The target is a Fur family transcriptional regulator from Aminiphilus.

Target sequence: MTDDMVRERVEAYLQLLRERGCRLTEQRRIIIETLLENAEASVSVRDLAAKVHEKDASVGFATVYRTLLILEEMDILHQTNLGEGFSRFVLSEKGVHVHVRCRVCGAVTRLEQEDAKEKILEEWVAEKGFSLVPQSVQLAGICEECRRAGRREEDASPGPAFCDRAGPMRPFCRRRRFRGEFA

Starting nanobody, numbered sequentially along the chain: QVQLQESGGGLVQAGGSLRLSCAASGNTSGIRFWGWYRQAPGKERELVAGIDSNGYTYYADSVKGRFTISRDNAKNTVYLQMNSLKPEDTAVYYCAVIARRGGRRGSFYDYWGQGTQVTVSS

Backbone model:
Amino acid sequence: MTDDMVRERVEAYLQLLRERGCRLTEQRRIIIETLLENAEASVSVRDLAAKVHEKDASVGFATVYRTLLILEEMDILHQTNLGEGFSRFVLSEKGVHVHVRCRVCGAVTRLEQEDAKEKILEEWVAEKGFSLVPQSVQLAGICEECRRAGRREEDASPGPAFCDRAGPMRPFCRRRRFRGEFA
Amino acid sequence: QVQLQESGGGLVQAGGSLRLSCAASGNTSGIRFWGWYRQAPGKERELVAGIDSNGYTYYADSVKGRFTISRDNAKNTVYLQMNSLKPEDTAVYYCAVIARRGGRRGSFYDYWGQGTQVTVSS
Repeated sequence: MTDDMVRERVEAYLQLLRERGCRLTEQRRIIIETLLENAEASVSVRDLAAKVHEKDASVGFATVYRTLLILEEMDILHQTNLGEGFSRFVLSEKGVHVHVRCRVCGAVTRLEQEDAKEKILEEWVAEKGFSLVPQSVQLAGICEECRRAGRREEDASPGPAFCDRAGPMRPFCRRRRFRGEFA
Repeated sequence: QVQLQESGGGLVQAGGSLRLSCAASGNTSGIRFWGWYRQAPGKERELVAGIDSNGYTYYADSVKGRFTISRDNAKNTVYLQMNSLKPEDTAVYYCAVIARRGGRRGSFYDYWGQGTQVTVSS
């Protein structure tokens, strides 16, 4: 997405917020800008909040999360779960969004959007009386790295699957920017 | 609209455990996020743990693996189980929620408790 396209979308979303009676703030502008700059496929709340904090240390986690909830209610975003144990937000875009998770290492890859493949999926589920929900297509497999190493599902570490949060887990992210969210 | 009452703070020795509780009253049906925040003297308040209305949890790196947040929807209460406490965990702990106010979409507000002191002695 080009810088001009990002700027236009930011202004459009800010206008929608104003029309809904939401207070326009520089903090919300920064959050929306950061979201659009970094939302290639999906964004975690933690990662977005850290990036926003780098731009403006006064912006806390709650402010970021509240803005995302507002955008979700406006149908600009969808909350999704990729088996990571935490939520991601995906921009509502035309087309089918497919993610593949490795069952061994937990790596997640977004598949490129292709009209022919999207049509096949839509028609396939329609044969069974379903309408495809484009932001909810999730697949599982074994990535090339795990296949080449001979790793199997029973050898899997609880890496990104730590998102299932059954108990204590060591953090995998070195970034700890949530502390600046205090207001 | 929403009132929050924290409890369970106190003095504990390093390596010990505490369980904080936050009971919500008032119009609780619109709560979308529950958070535990802490503020040590001279420092900014930080989110240490949170749980959303879908049950997904969030933890600060400094407490990951030691703290567990959980929610009892029937009691409108969230809990923070704090294990393996360190002197660095000493702070006032605040419960806060993000909740819809009224029926209009996009009207989310923060509500805060009064805080509960946690002191971890070495």

All structures and binding effects described here are computed predictions rather than laboratory measurements.

## Mutant 1: Y56F/D110N

The starting binder serves as the reference, the best design so far. Its CDR2 residue Y56 hydrogen-bonds to target N81 and lies against N81 and F86, while D110 in CDR3 forms a salt bridge with target R66. Against the reference, Y56F/D110N roughly ties on predicted affinity, and the reference stands.

In a shifted pose, F56 contacts target N81, G85, F86 and S87, and N110 hydrogen-bonds to R66. Broader ring contact may offset the lost polar interactions.

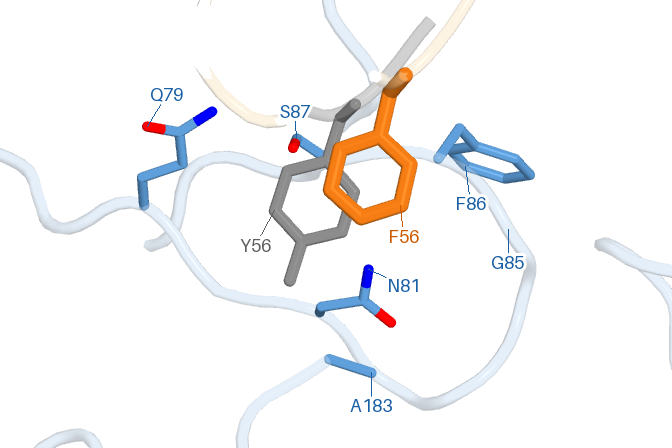
Y56F with target Q79, N81 and G85 to S87, showing the old side chain in gray, the new one in orange and target residues in blue. Here and below, any dashes link polar atoms that lie close in one sampled model; the text follows the consensus of the predictions, so the two can differ.

## Mutant 2: Y58P/Y59N

In CDR2, Y58 rests against target V45 and F61, and the backbone of Y59 hydrogen-bonds to target R46. Put simply, Y58P/Y59N is predicted to make this binder stick about as well as before, so it is not retained.

P58 still meets F61, but N59 only grazes R46. The binder repositions, with Y56 leaving target N81 for V45 and the R46 backbone, which may compensate.

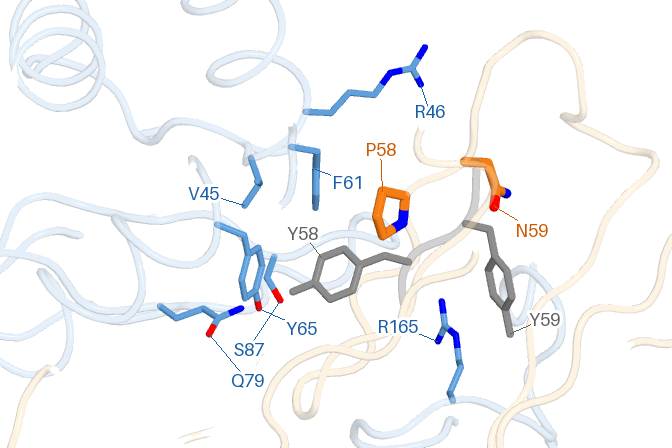
Y58P/Y59N with target V45, R46, F61 and Y65.

## Mutant 3: G106F

G106 in CDR3 has no side chain and hydrogen-bonds to target E73 through its backbone. The modelled grip of the G106F variant tightens, and it becomes the reference.

F106 keeps that bond and adds contact with target R20, C22, I70, E73 and M74. The ring probably covers a partly hydrophobic patch that glycine leaves vacant. The pose also adjusts, ending the close approach of binder R105 to the like-charged target R20.

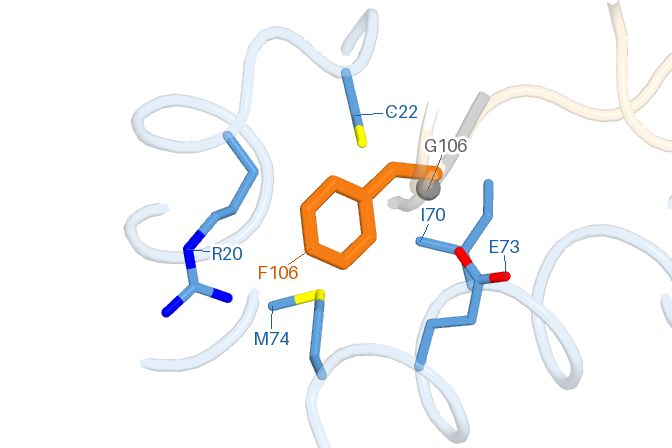
G106F with target R20, C22, I70, E73 and M74.

## Mutant 4: T57V

T57 in CDR2 only brushes the target loop at G85 and F86. The predicted complex with T57V is likely no different in strength from the reference complex, and threonine stays.

The pose moves and V57 has no persistent target contact. Exchanging a hydroxyl for a methyl group seems to matter little at so marginal a contact.

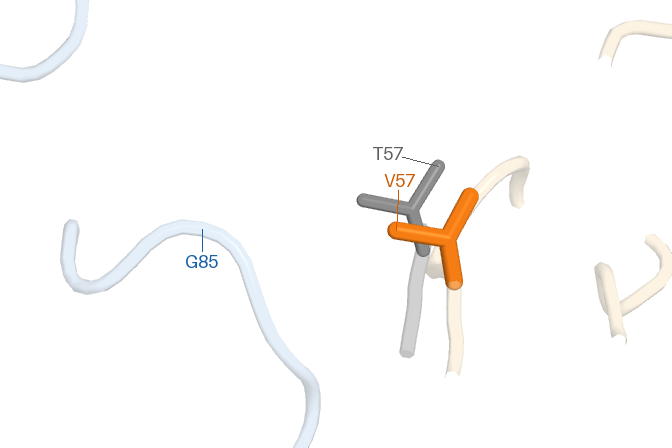
T57V with target G85.

## Mutant 5: S53E/Y58E

Neither S53 nor Y58, both in CDR2, consistently contacts the target in the current reference. Should S53E/Y58E be adopted, the target is expected to be held more tightly, so both mutations are carried forward.

E53 remains out of contact, and E58 skims target V45, R46, F86 and S87. In the binder framework, Y37 now meets target F61 and E44 hydrogen-bonds to target H53. An acid near the positive R46 may help, but the direct contacts explain little and neither mutation is isolated.

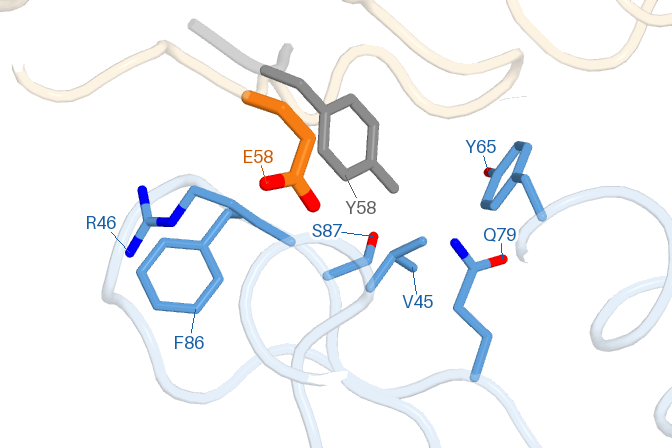
Y58E with target V45, R46, F86 and S87.

## Mutant 6: F33G/D52L

F33 in CDR1 lies against the target aromatics F61 and Y65, and D52 in CDR2 hydrogen-bonds to target Q79 and S87. In this model, F33G/D52L appears to leave the binder far worse at binding, and it is discarded.

No reliable bound arrangement emerges. Glycine removes the aromatic ring and leucine cannot make side-chain hydrogen bonds, so either could be responsible.

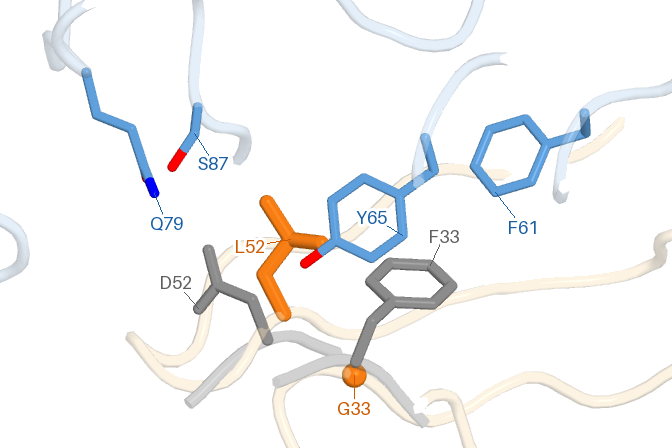
F33G/D52L with target F61, Y65, Q79 and S87.

## Mutant 7: Y56W

Binder Y56 now sits against target N81, G85 and F86. Against the reference, Y56W about ties on computed affinity and is not kept.

With a change in pose, W56 spans target Q79, T80, N81, F86 and S87 but leaves G85. This surface seems to accommodate a larger ring without rewarding size alone.

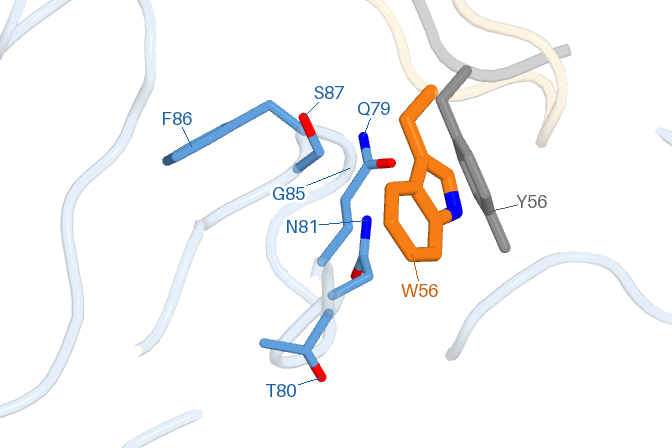
Y56W with target Q79 to N81 and G85 to S87.

## Mutant 8: R32I/F106W

R32 in CDR1 touches target L69 and forms a salt bridge with E72, while binder F106 covers the patch around target I70 and M74. Put simply, R32I/F106W is predicted to make the binder stick far less tightly, and the reference holds.

I32 retains L69 but cannot pair with E72. W106 hydrogen-bonds to the target R20 backbone and contacts C22, E73 and M74, yet loses I70 and the backbone bond to E73. The missing charge, a poorer ring fit or both may account for the drop.

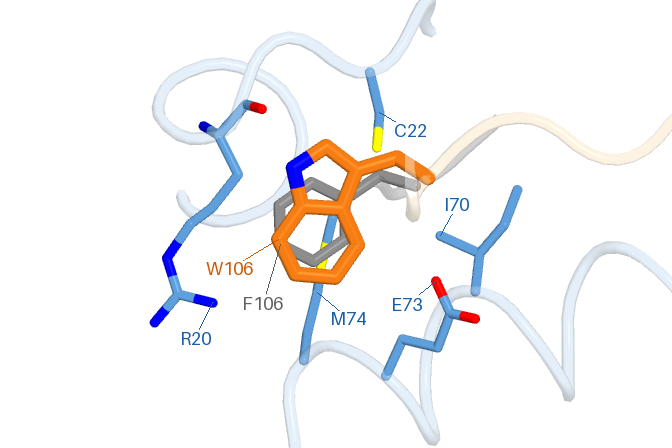
F106W with target R20, C22, I70, E73 and M74.

## Mutant 9: E58N/I98L/Y109P

Binder E58 lies loosely beside target V45, R46, F86 and S87. In CDR3, I98 rests on target A62 and Y65, and Y109 grazes R66. The predicted grip of E58N/I98L/Y109P loosens sharply, and all three mutations are dropped.

The binder cannot be placed with confidence, so contacts offer no explanation. Proline might distort CDR3, though the lost charge at 58 and altered branching at 98 are also candidates.

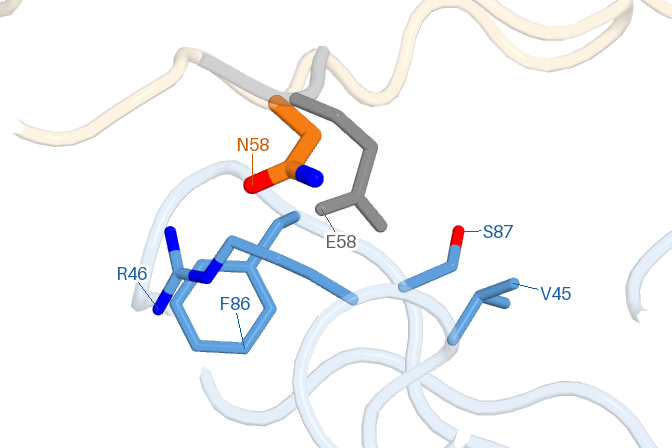
E58N, laid onto the earlier design's pose, with target V45, R46, F86 and S87.

## Mutant 10: R32W/R100A

Binder R32 contacts target L69 and pairs with E72, and R100 in CDR3 pairs with the neighboring target E73. The modelled complex with R32W/R100A is likely much looser than with the reference, which remains in place.

Again no dependable pose is found. Removing both positive charges from opposite this acidic stretch of helix is a plausible cause, although tryptophan's bulk could contribute.

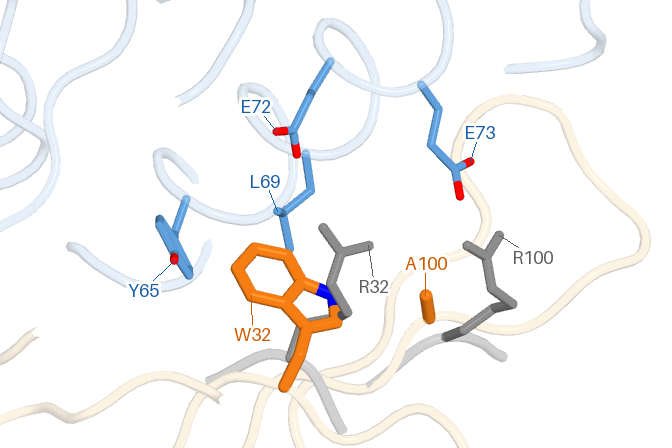
R32W/R100A, laid onto the earlier design's pose, with target Y65, L69, E72 and E73.

## Mutant 11: T57N/E58F/Y109W

In the current reference, binder T57 hydrogen-bonds to the target G85 backbone, E58 skims the surface around target R46, and Y109 brushes R66. Should T57N/E58F/Y109W be adopted, the target is expected to be held more weakly, so the reference is unchanged.

N57 loses the G85 bonding, F58 finds no lasting partner, and W109 stays peripheral. Binder D52 also loses its bond to target Q79. Weaker polar attachment of CDR2 may underlie the result.

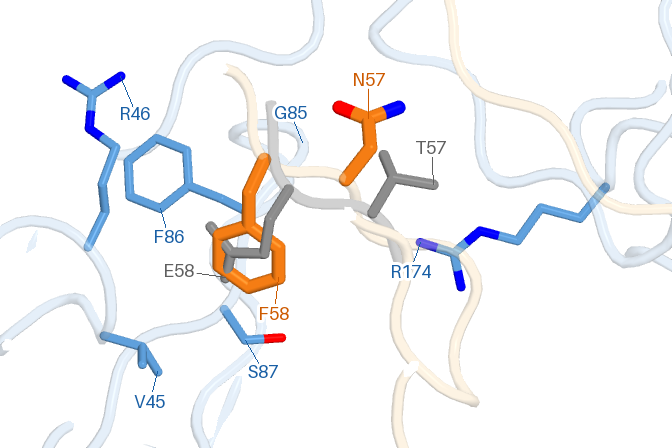
T57N/E58F with target V45, R46 and G85 to S87.

## Mutant 12: N54R/R105P

N54 in CDR2 makes only slight contact with target Q79, and R105 in CDR3 hydrogen-bonds to the target E73 backbone. In this model, N54R/R105P appears to leave the binder better at binding, and it becomes the reference.

R54 forms a salt bridge with target E72 and both lies along and hydrogen-bonds to Q79. P105 only grazes E73. The long, positive arginine plausibly suits this acidic region, while proline may stiffen CDR3, but their contributions are not separated.

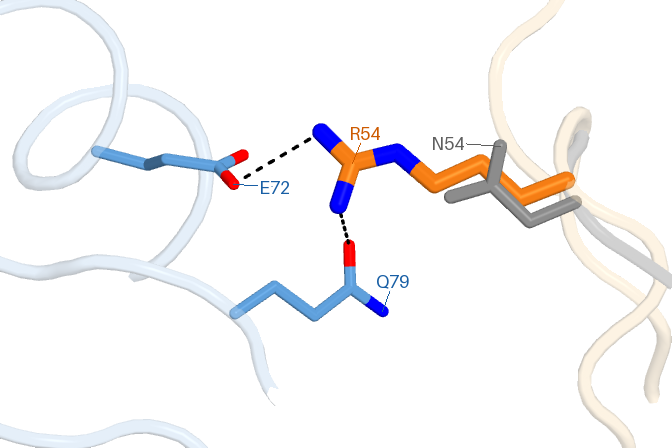
N54R with target E72 and Q79.

## Mutant 13: R32Y/Y56W

Binder R32 still contacts target L69 and pairs with E72, while Y56 rests on target N81 and S87. Against the reference, R32Y/Y56W loses on predicted affinity and is set aside.

Y32 keeps L69 without the salt bridge, and W56 covers target T80, N81, F86 and S87. Because Y56W alone is neutral on an earlier reference, the loss of arginine is the likelier cause.

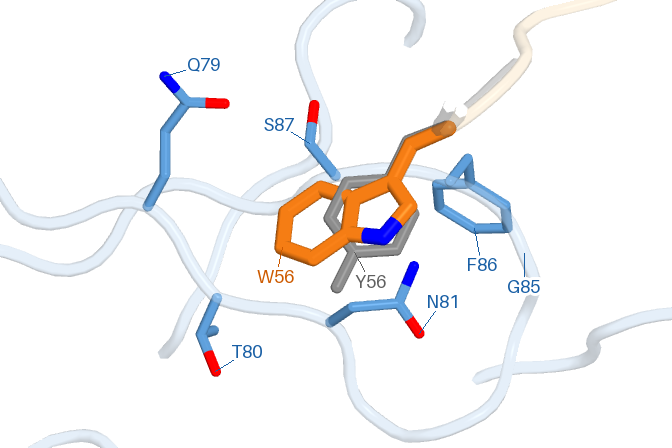
Y56W with target Q79 to N81 and G85 to S87.

## Mutant 14: R32Y/Y56W/R104I

The same pair of mutations is joined by a change at R104, a CDR3 residue with no stable target contact. Put simply, R32Y/Y56W/R104I is predicted to make the binder stick less tightly than the reference, and it is not retained.

Y32 again touches only target L69, W56 lies on T80, N81 and S87, and I104 remains unengaged. The added mutation does not rescue the pair, consistent with its lack of a partner.

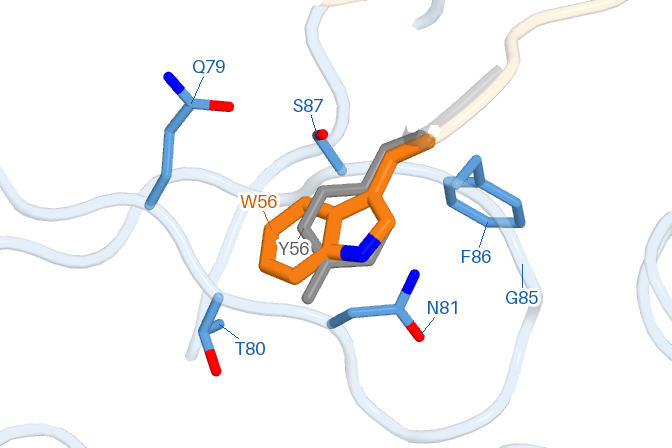
Y56W in the triple mutant, with target Q79 to N81 and G85 to S87.

## Mutant 15: D52N/Y56W/Y109E

Binder D52 hydrogen-bonds to target Q79, Y56 contacts N81 and S87, and Y109 skims R66. The computed grip of D52N/Y56W/Y109E tightens, making it the new reference.

N52 hydrogen-bonds to target S87, and W56 extends across Q79, T80, N81 and S87. Binder E58 gains a bond to the S87 backbone, while R54 loses one to Q79. E109 remains at the fringe of R66, where its charge may help. As Y56W alone is neutral earlier, the gain probably depends on the other mutations or the combination.

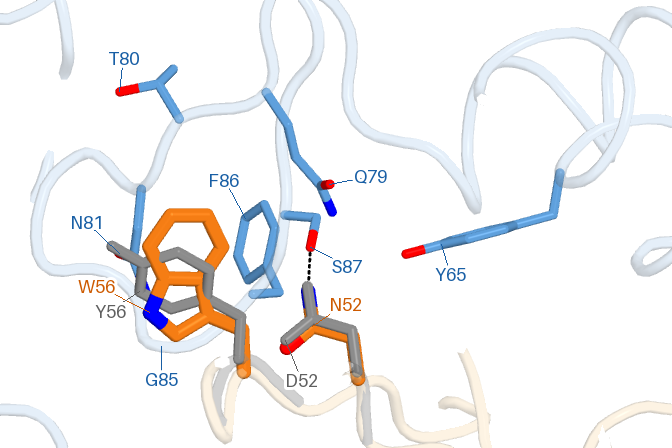
D52N/Y56W with target Y65, Q79 to N81 and G85 to S87.

## Mutant 16: E58L/I98F

Binder E58 now lies against target R46 and hydrogen-bonds to the S87 backbone, and I98 contacts target A62, Y65 and R66. The predicted complex with E58L/I98F is likely far looser than with the reference, so neither mutation is kept.

L58 trades its polar partners for target F61 and F86, and F98 loses R66. The bond between binder E44 and target H53 also disappears. The new hydrophobic contacts seem a poor substitute, though either mutation could dominate.

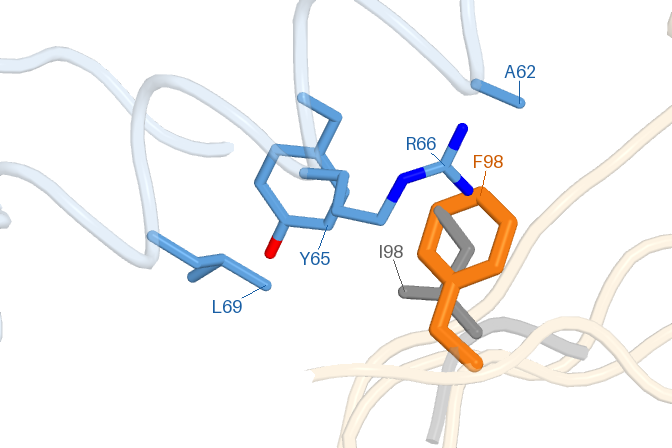
I98F with target A62, Y65, R66 and L69.

## The final design

The best design overall is mutant 15, which carries D52N/S53E/N54R/Y56W/Y58E/R105P/G106F/Y109E. It is predicted to bind far better than the starting nanobody, with a confidently modelled interface.

Final sequence: QVQLQESGGGLVQAGGSLRLSCAASGNTSGIRFWGWYRQAPGKERELVAGINERGWTEYADSVKGRFTISRDNAKNTVYLQMNSLKPEDTAVYYCAVIARRGGRPFSFEDYWGQGTQVTVSS

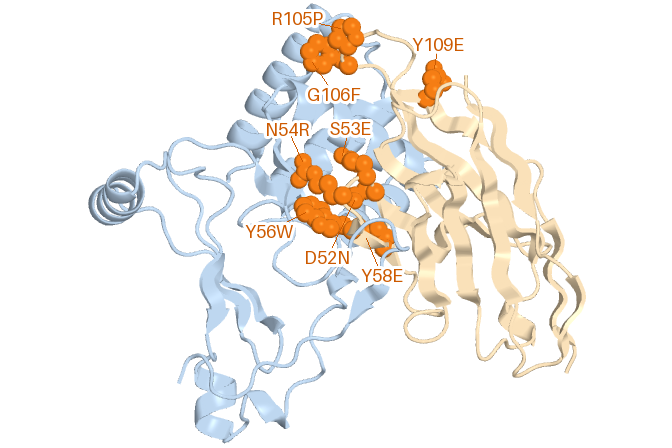
The final complex, with the target in pale blue, the binder in pale orange and side chains that differ from the start as orange spheres.

## What the target wants from a binder

The predictions favor hydrophobic coverage of the target's helical surface from F61 to M74. Binder F33 and L47 meet target F61, I98 sits on A62, Y65 and R66, and F108 spans R66, L69, I70 and E73. Phenylalanine at binder position 106, beside target C22 and M74, is the only gain traced to a single mutation.

Around this core, they favor complementary charges: binder R100 against target E73, D61 against R46 and D110 against R66, although a mutant with D110N is tolerated. Arginine also appears preferred at binder positions 32 and 54, near target E72, but neither retains that salt bridge in the final model. Toward the target's Q79 to S87 segment, CDR2 does best with a small polar residue at 52, an aromatic ring at 56 and glutamate at 58, with T57 bonding to the G85 backbone.

The predictions argue against uncharged replacements for binder R32, exchanging E58 or I98 for the residues tried, and the combinations that remove F33 or R100 or enlarge F106. Each of these warnings rests on mutants with several changes, so the blame on any one position remains an inference.